# Binding a RimI-like acetylase from Geodermatophilales

A lysine stands out on one helix of this target, a ribosomal protein S18 acetylase RimI-like enzyme, beside a hydrophobic patch of methionine and valine. Acidic loops lie nearby. The binder is a 63-residue miniprotein with three helices.

Target sequence: MTVRIAAPYDIDALGAFVRAVPEPERAFYKDNGTDDELAQRWSESDPLRLISVRDDGAIRGIIGIRRGQGQSAHVGEIMLVVHPAHRRQGVASELVKAAMVEAMRAGITHIFVEVTANQQSMIDMFRTLGFTGEALLRGFIKEADGQLVDLIMLTNRVEENWAAANAVGLDLDGELE

Starting binder: MKEKRVEKLKKVADKFKNEKTKKEFYDLIEYFRNLDVKSDKESRKLFLLVLNMIINSLKADRQ

This is the structural model for those sequences.
């Protein structure tokens, strides 16, 4: 499994991916359009997009990092879709790890993601990667059957944890500049 | 990432009591160790990124 930046030559594989993912899961990616329009946009470099690709070229998932505007240029929103057939195979974790590296390289220090409260395995994965619950918005998502589901905002602040590192006896001399 | 930084990260991960959790963070450290970085500045930023992941999870584990 390979994670890399999406490129224009991925457009056919992205088209197949879009057609294979249920529309409600694509709606959470916060991008709308026909399948062809999505494949085109997702093959472009802005916002930054990373894909998980099988050896045969099929796409298992995509993650985007949308940088905030103006005074929020240090903030990045993660938007993630994993192909239903490839869940519980580490795809989401690999994509998020790669996205956090790219966010770091871009000068993003505050990262957030919105997940529904019924996605417990996704929430657990984000917590393992250092995300914590910032907000719970009761009933903010209406599912197709009309049922209301809570929305959780998970955040990660990429900050130096100097006091906590000292508490566990870690010598950080020279690393905090 | 330099071996000294990897050793520091493993030292922090060793604070987890749960052996499965500890292994998950060892695997995480190995993932980032193997990334191709071209400068010490990038390597340092990567080290701090991973350190923050581990520390944030340690804070949650205390609850």
């Amino acid at each position: 499994m390979t994670v890399r930046i999406a490129a224009p030559y991925d457009i056919d594989a992205l088209g197949a991916f879009v057609r294979a993912v249920p529309e409600p899961e694509r709606a959470f990616y916060k991008d709308n359009g026909t399948d062809d329009e999505l494949a085109q946009r997702w093959s472009e470099s802005d916002p930054l997009r990373l894909i998980s690709v099988r050896d045969d070229g099929a796409i298992r998932g995509i993650i985007g990092i949308r940088r905030g505007q103006g005074q929020s240029a240090h903030v990045g929103e993660i938007m993630l879709v994993v192909h239903p057939a490839h869940r519980r195979q580490g795809v989401a974790s690999e994509l998020v790890k790669a996205a956090m590296v790219e966010a770091m390289r871009a000068g993003i220090t505050h990262i957030f993601v919105e997940v529904t409260a019924n996605q417990q395995s996704m929430i657990d994965m984000f917590r393992t990667l250092g995300f914590t619950g910032e907000a719970l918005l009761r009933g903010f998502i209406k599912e197709a059957d009309g049922q209301l589901v809570d929305l959780i905002m998970l955040t990660n602040r990429v900050e130096e944890n100097w006091a906590a590192a000292n508490a566990v006896g870690l010598d950080l001399d020279g690393e905090l500049e | 990432m330099k071996e000294k930084r990897v050793e520091k990260l493993k030292k922090v991960a060793d604070k987890f009591k749960n052996e499965k959790t500890k292994k998950e963070f060892y695997d995480l450290i190995e993932y980032f160790r193997n990334l191709d970085v071209k400068s010490d500045k990038e390597s340092r930023k990567l080290f701090l990124l991973v350190l923050n992941m581990i520390i944030n999870s340690l804070k949650a584990d205390r609850q």

All structures and binding outcomes here are computed, and none has been measured. Each step makes one replacement in the current lead, the best design so far. Residues numbered above 63 belong to the target.

## 1. Glutamate in place of Tyr31

Tyr31, on the binder's second helix, rests against the target's Lys97. With glutamate here, the complex is predicted to be much less stable. No reliable binding arrangement emerges, which suggests that an opposite charge cannot substitute for the ring's packing. Tyrosine stays.

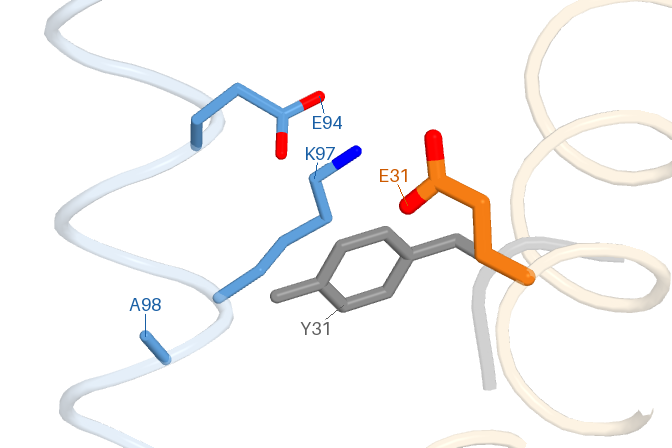
Glutamate in place of Tyr31, laid onto the earlier pose, with the old side chain gray, the new one orange and the target's Glu94, Lys97 and Ala98 blue. The close-ups each come from a single predicted structure, whose polar contacts are dashed; the text counts only contacts that most of the models share.

## 2. Methionine in place of Leu48

Leu48, on the third helix, lies against the target's Glu160. The methionine variant is predicted to bind about as well. Methionine keeps that contact while the binder shifts, so a flexible nonpolar chain seems an even trade. The lead is unchanged.

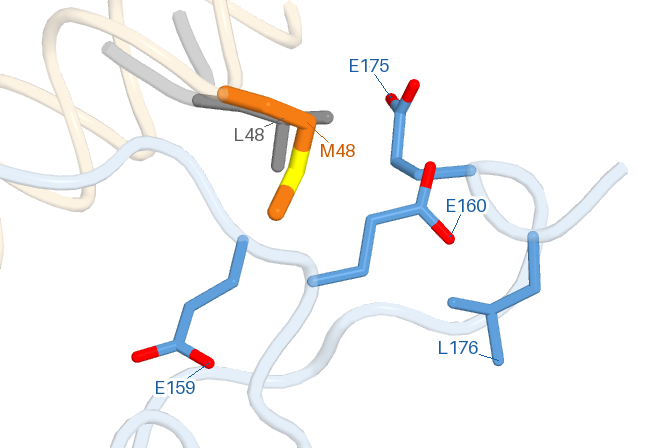
Methionine in place of Leu48, near the target's Glu160 and Leu176.

## 3. Glutamate in place of Leu48

The same leucine beside Glu160 now becomes an acid. Binding is expected to stay level with the current lead. Glutamate touches the target's Glu160 and Trp162, and the added packing may offset the like charges. Leucine remains.

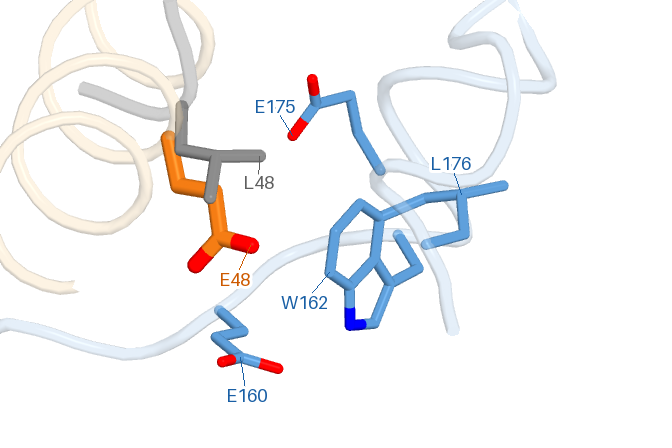
Glutamate in place of Leu48, near the target's Glu160 and Trp162.

## 4. Leucine in place of Glu42

Glu42, on the third helix, forms a salt bridge with the target's Arg105. Carrying leucine, the binder is predicted to hold more loosely. Its placement becomes uncertain, plausibly because leucine cannot pair with the arginine's charge. Glutamate stays.

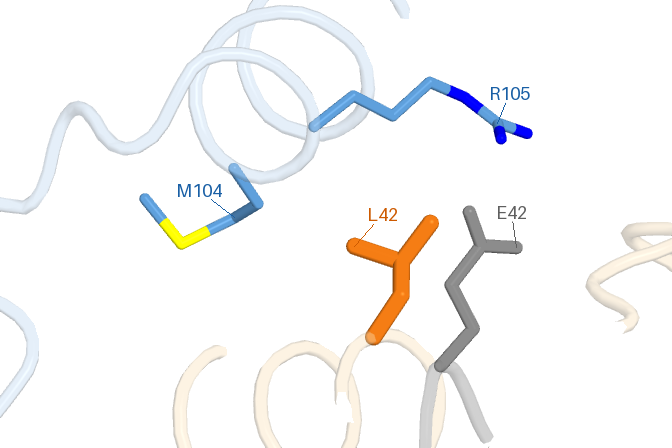
Leucine in place of Glu42, by the target's Met104 and Arg105.

## 5. Valine in place of Glu24

Glu24, on the second helix, only grazes the target's Thr128. With valine, the modelled complex is less stable and has no dependable geometry. So faint an original contact explains little, though valine removes a negative charge near Lys97 and suits helices poorly. The replacement is dropped.

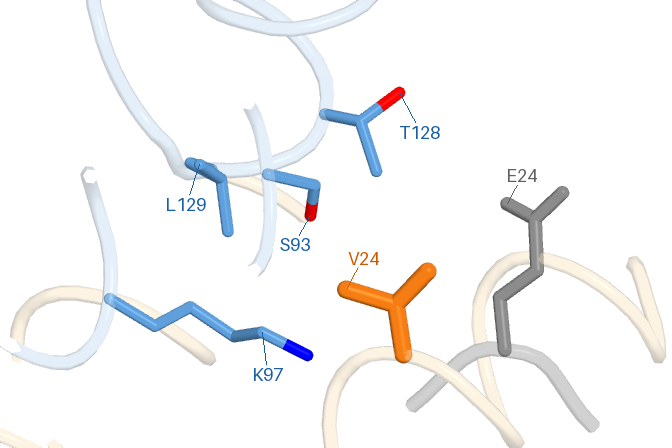
Valine in place of Glu24, by the target's Ser93, Lys97 and Thr128.

## 6. Serine in place of Lys59

Lys59, late in the third helix, has no consistent partner on the target. The serine variant is predicted to bind about equally well. Serine finds no partner either, so this side chain probably contributes little. The lead keeps lysine.

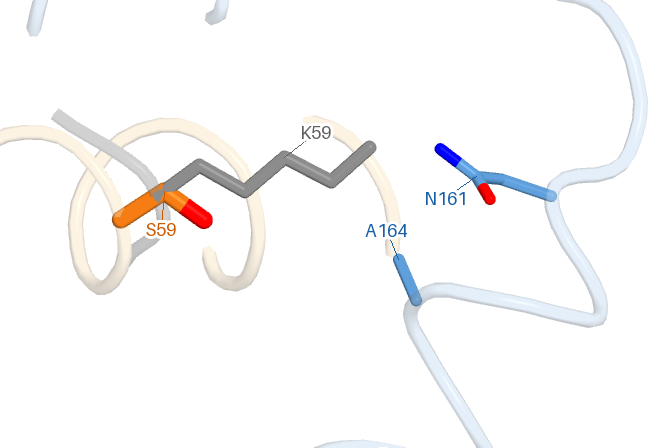
Serine in place of Lys59, near the target's Asn161 and Ala164.

## 7. Proline in place of Asp36

Asp36, in the loop between the second and third helices, just brushes the target's Arg105. With proline, binding is expected to increase. The backbone here now hydrogen-bonds to Arg105, and the binder's Lys15 bonds to the backbone of Val168. Proline may stiffen the loop in a shape that suits the arginine. This variant becomes the current lead.

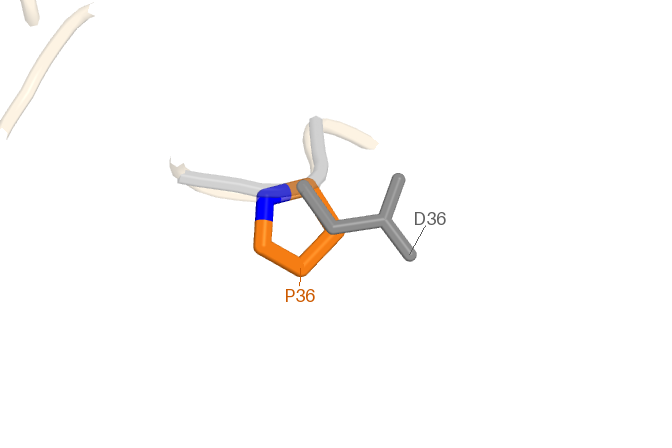
Proline in place of Asp36, with no target residue near enough to draw.

## 8. Lysine in place of Leu48

In the new lead, Leu48 leans on the target's Trp162. With lysine, the binder is predicted to bind more loosely. Lysine touches Leu176 instead, and the binder's Leu28 and Leu46 lose their contacts with Leu129 and Val101. A positive charge here may pull the binder off its hydrophobic seat. Leucine stays.

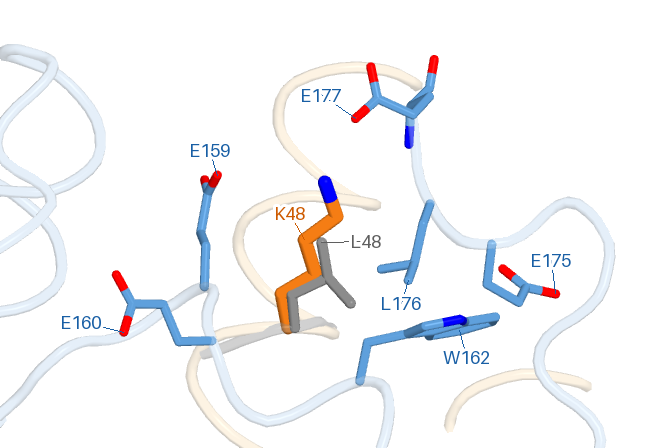
Lysine in place of Leu48, among the target's Glu160, Trp162 and Leu176.

## 9. Leucine in place of Lys45

Lys45, on the third helix, lies along the target's Met104. Following this replacement, the complex is predicted to be less stable. Leucine also touches Met104, so the contacts leave the loss unexplained, although lysine's charge may suit the nearby Glu160. Lysine is retained.

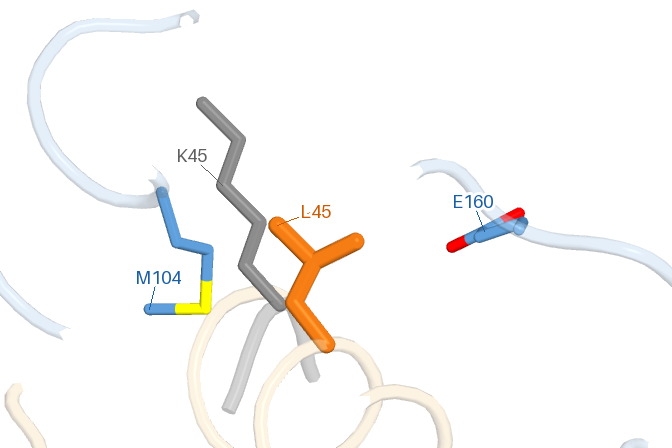
Leucine in place of Lys45, by the target's Met104 and Glu160.

## 10. Histidine in place of Tyr31

Tyr31 still rests on the target's Lys97. The histidine variant is predicted to bind much worse. Its smaller, more polar ring makes no lasting contact. Taken with step 1, this suggests that the position needs a broad, largely nonpolar surface. Tyrosine stays.

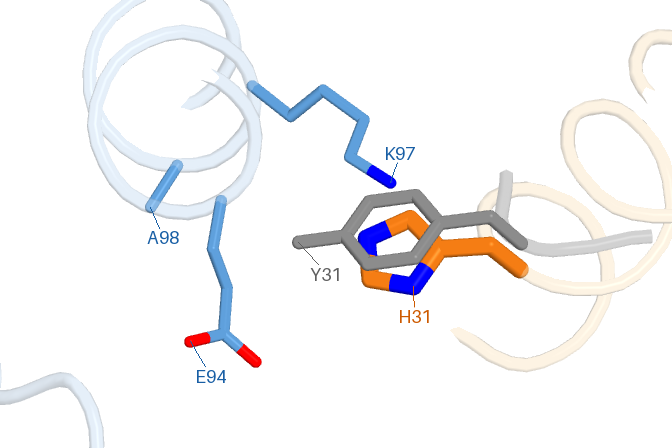
Histidine in place of Tyr31, near the target's Glu94, Lys97 and Ala98.

## 11. Phenylalanine in place of Leu28

Leu28, on the second helix, contacts the target's Lys97 and Leu129. With phenylalanine, binding is expected to increase greatly. The ring lies against Lys97, whose long chain suits a flat aromatic face. The helix appears to resettle: the binder's Thr21 reaches Thr128, Glu24 hydrogen-bonds to Ser93, and Tyr31 leaves Lys97 for Ala98 and Val101. The gain probably reflects this wider fit as well as the ring. This variant, which keeps Pro36, becomes the current lead.

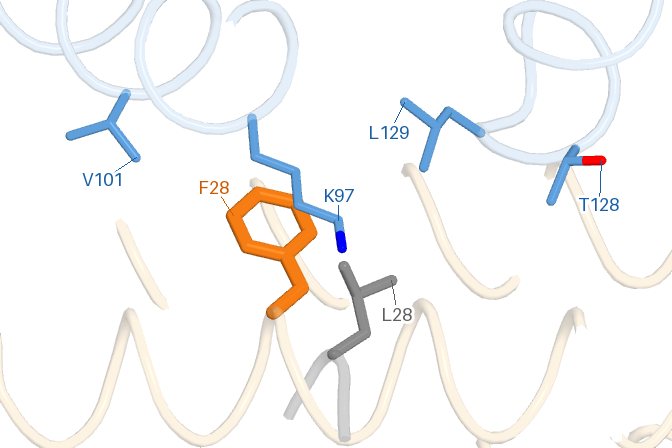
Phenylalanine in place of Leu28, among the target's Lys97, Val101 and Leu129.

## 12. Histidine in place of Arg5

Arg5, on the first helix, forms a salt bridge with the target's Glu175. With histidine, the binder is predicted to hold far more loosely. The shorter, mostly neutral side chain scarcely reaches Glu175, and the binder's Lys15 lets go of Val168. Arginine probably anchors this helix, and it stays.

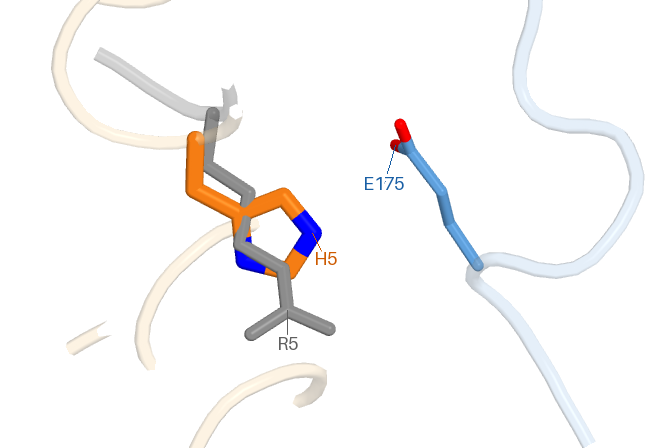
Histidine in place of Arg5, beside the target's Glu175.

## 13. Lysine in place of Leu48

In the current lead, Leu48 sits against the target's Glu160 and Leu176. With lysine, the modelled complex is much less stable. Lysine gains a salt bridge to Glu160 and a hydrogen bond to the backbone of Leu176, but the binder's Lys8 and Val12 lose their packing on Leu170 and Val168. As in step 8, the charge may disturb the fit elsewhere. Leucine is kept.

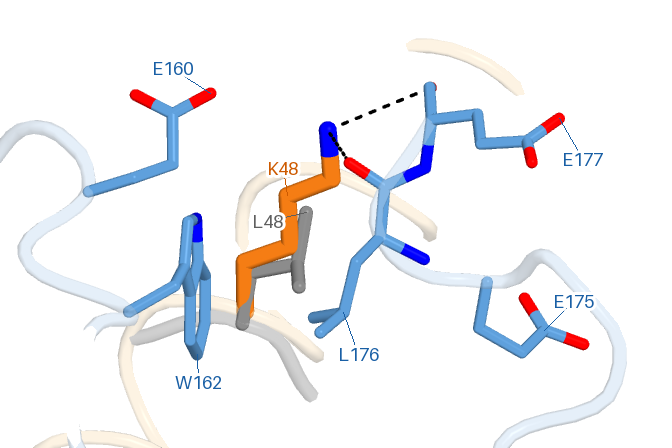
Lysine in place of Leu48, among the target's Glu160, Trp162 and Leu176.

## 14. Isoleucine in place of Leu46

Leu46, on the third helix, nestles against the target's Val101 and Met104. The isoleucine variant is predicted to bind much worse. It keeps both contacts and adds Arg105, yet the binder's Val12 and Lys15 lose Val168. Branching next to the backbone may alter how the helices sit. Leucine remains.

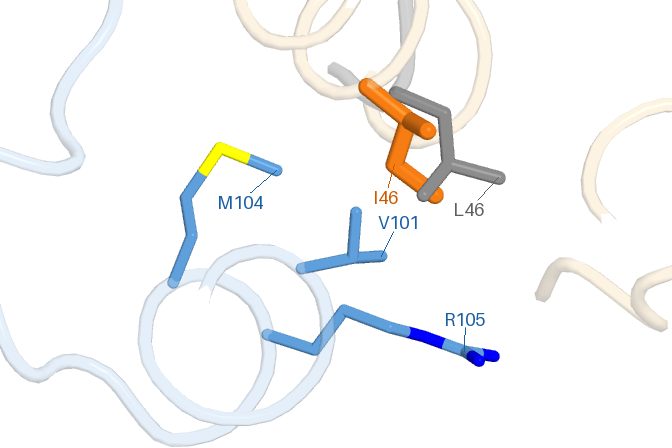
Isoleucine in place of Leu46, against the target's Val101, Met104 and Arg105.

## 15. Lysine in place of Glu24

Glu24 now hydrogen-bonds to the target's Ser93, pairs with Lys97 and touches Thr128. With lysine, binding is expected to fall sharply, and no trustworthy pose is found. Repulsion from Lys97 is a likely cause, and both this and the valine of step 5 remove the negative charge. Glutamate stays.

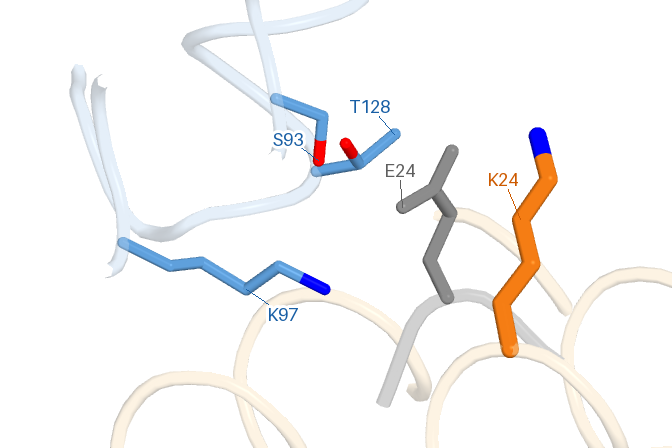
Lysine in place of Glu24, by the target's Ser93, Lys97 and Thr128.

## 16. Leucine in place of Tyr26

Tyr26, on the second helix, makes no sustained contact with the target. With leucine, the binder is predicted to bind far more loosely. Leucine makes none either, so direct contacts cannot explain the result; tyrosine may support the binder's own fold. The replacement is dropped.

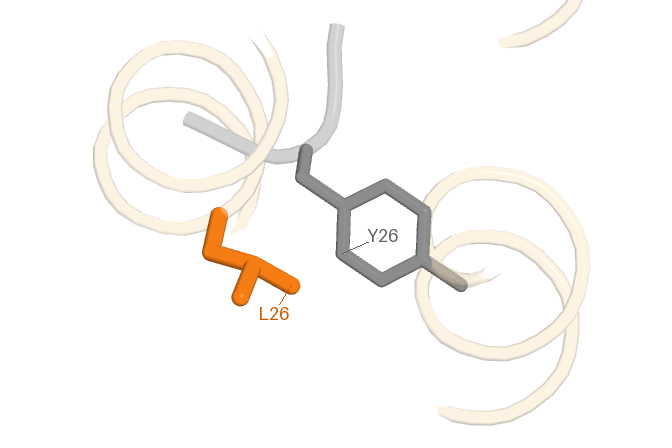
Leucine in place of Tyr26, with no target residue near enough to draw.

## What the target wants

The best design is the lead from step 11, with proline in place of Asp36 and phenylalanine in place of Leu28. It is predicted to bind far better than the starting design, with a confidently modelled interface.

Final binder: MKEKRVEKLKKVADKFKNEKTKKEFYDFIEYFRNLPVKSDKESRKLFLLVLNMIINSLKADRQ

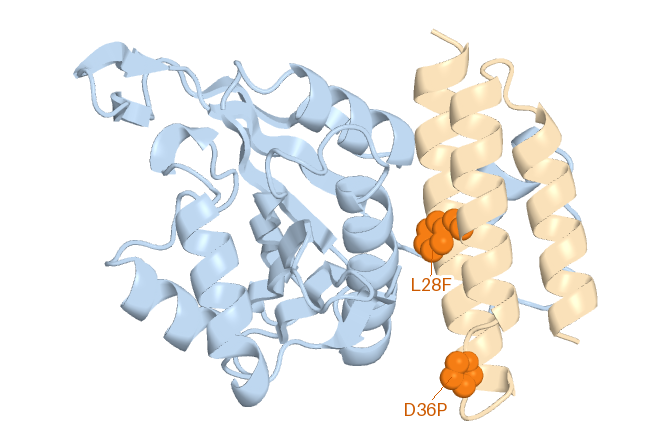
The final complex, with the target pale blue, the binder pale orange and the replaced side chains as orange spheres.

The predictions favor large aromatic rings along the target's Lys97 helix, supplied by the binder's Phe28 and Tyr31, with Leu46 against Val101 and Met104. The binder's Leu49 and Met53 also cover this hydrophobic patch, though neither is tested. Around it, the favored charge pairs join the binder's Arg5 to Glu175, Glu24 to Lys97 and Glu42 to Arg105. Proline suits position 36, and lysine is preferred to leucine at 45.

Position 48 tolerates methionine or glutamate in the starting design, and 59 tolerates serine. The predictions argue against smaller polar residues at 31, breaking the charge pairs, isoleucine at 46 and leucine at 26. They also disfavor lysine at 48, even when it forms a salt bridge.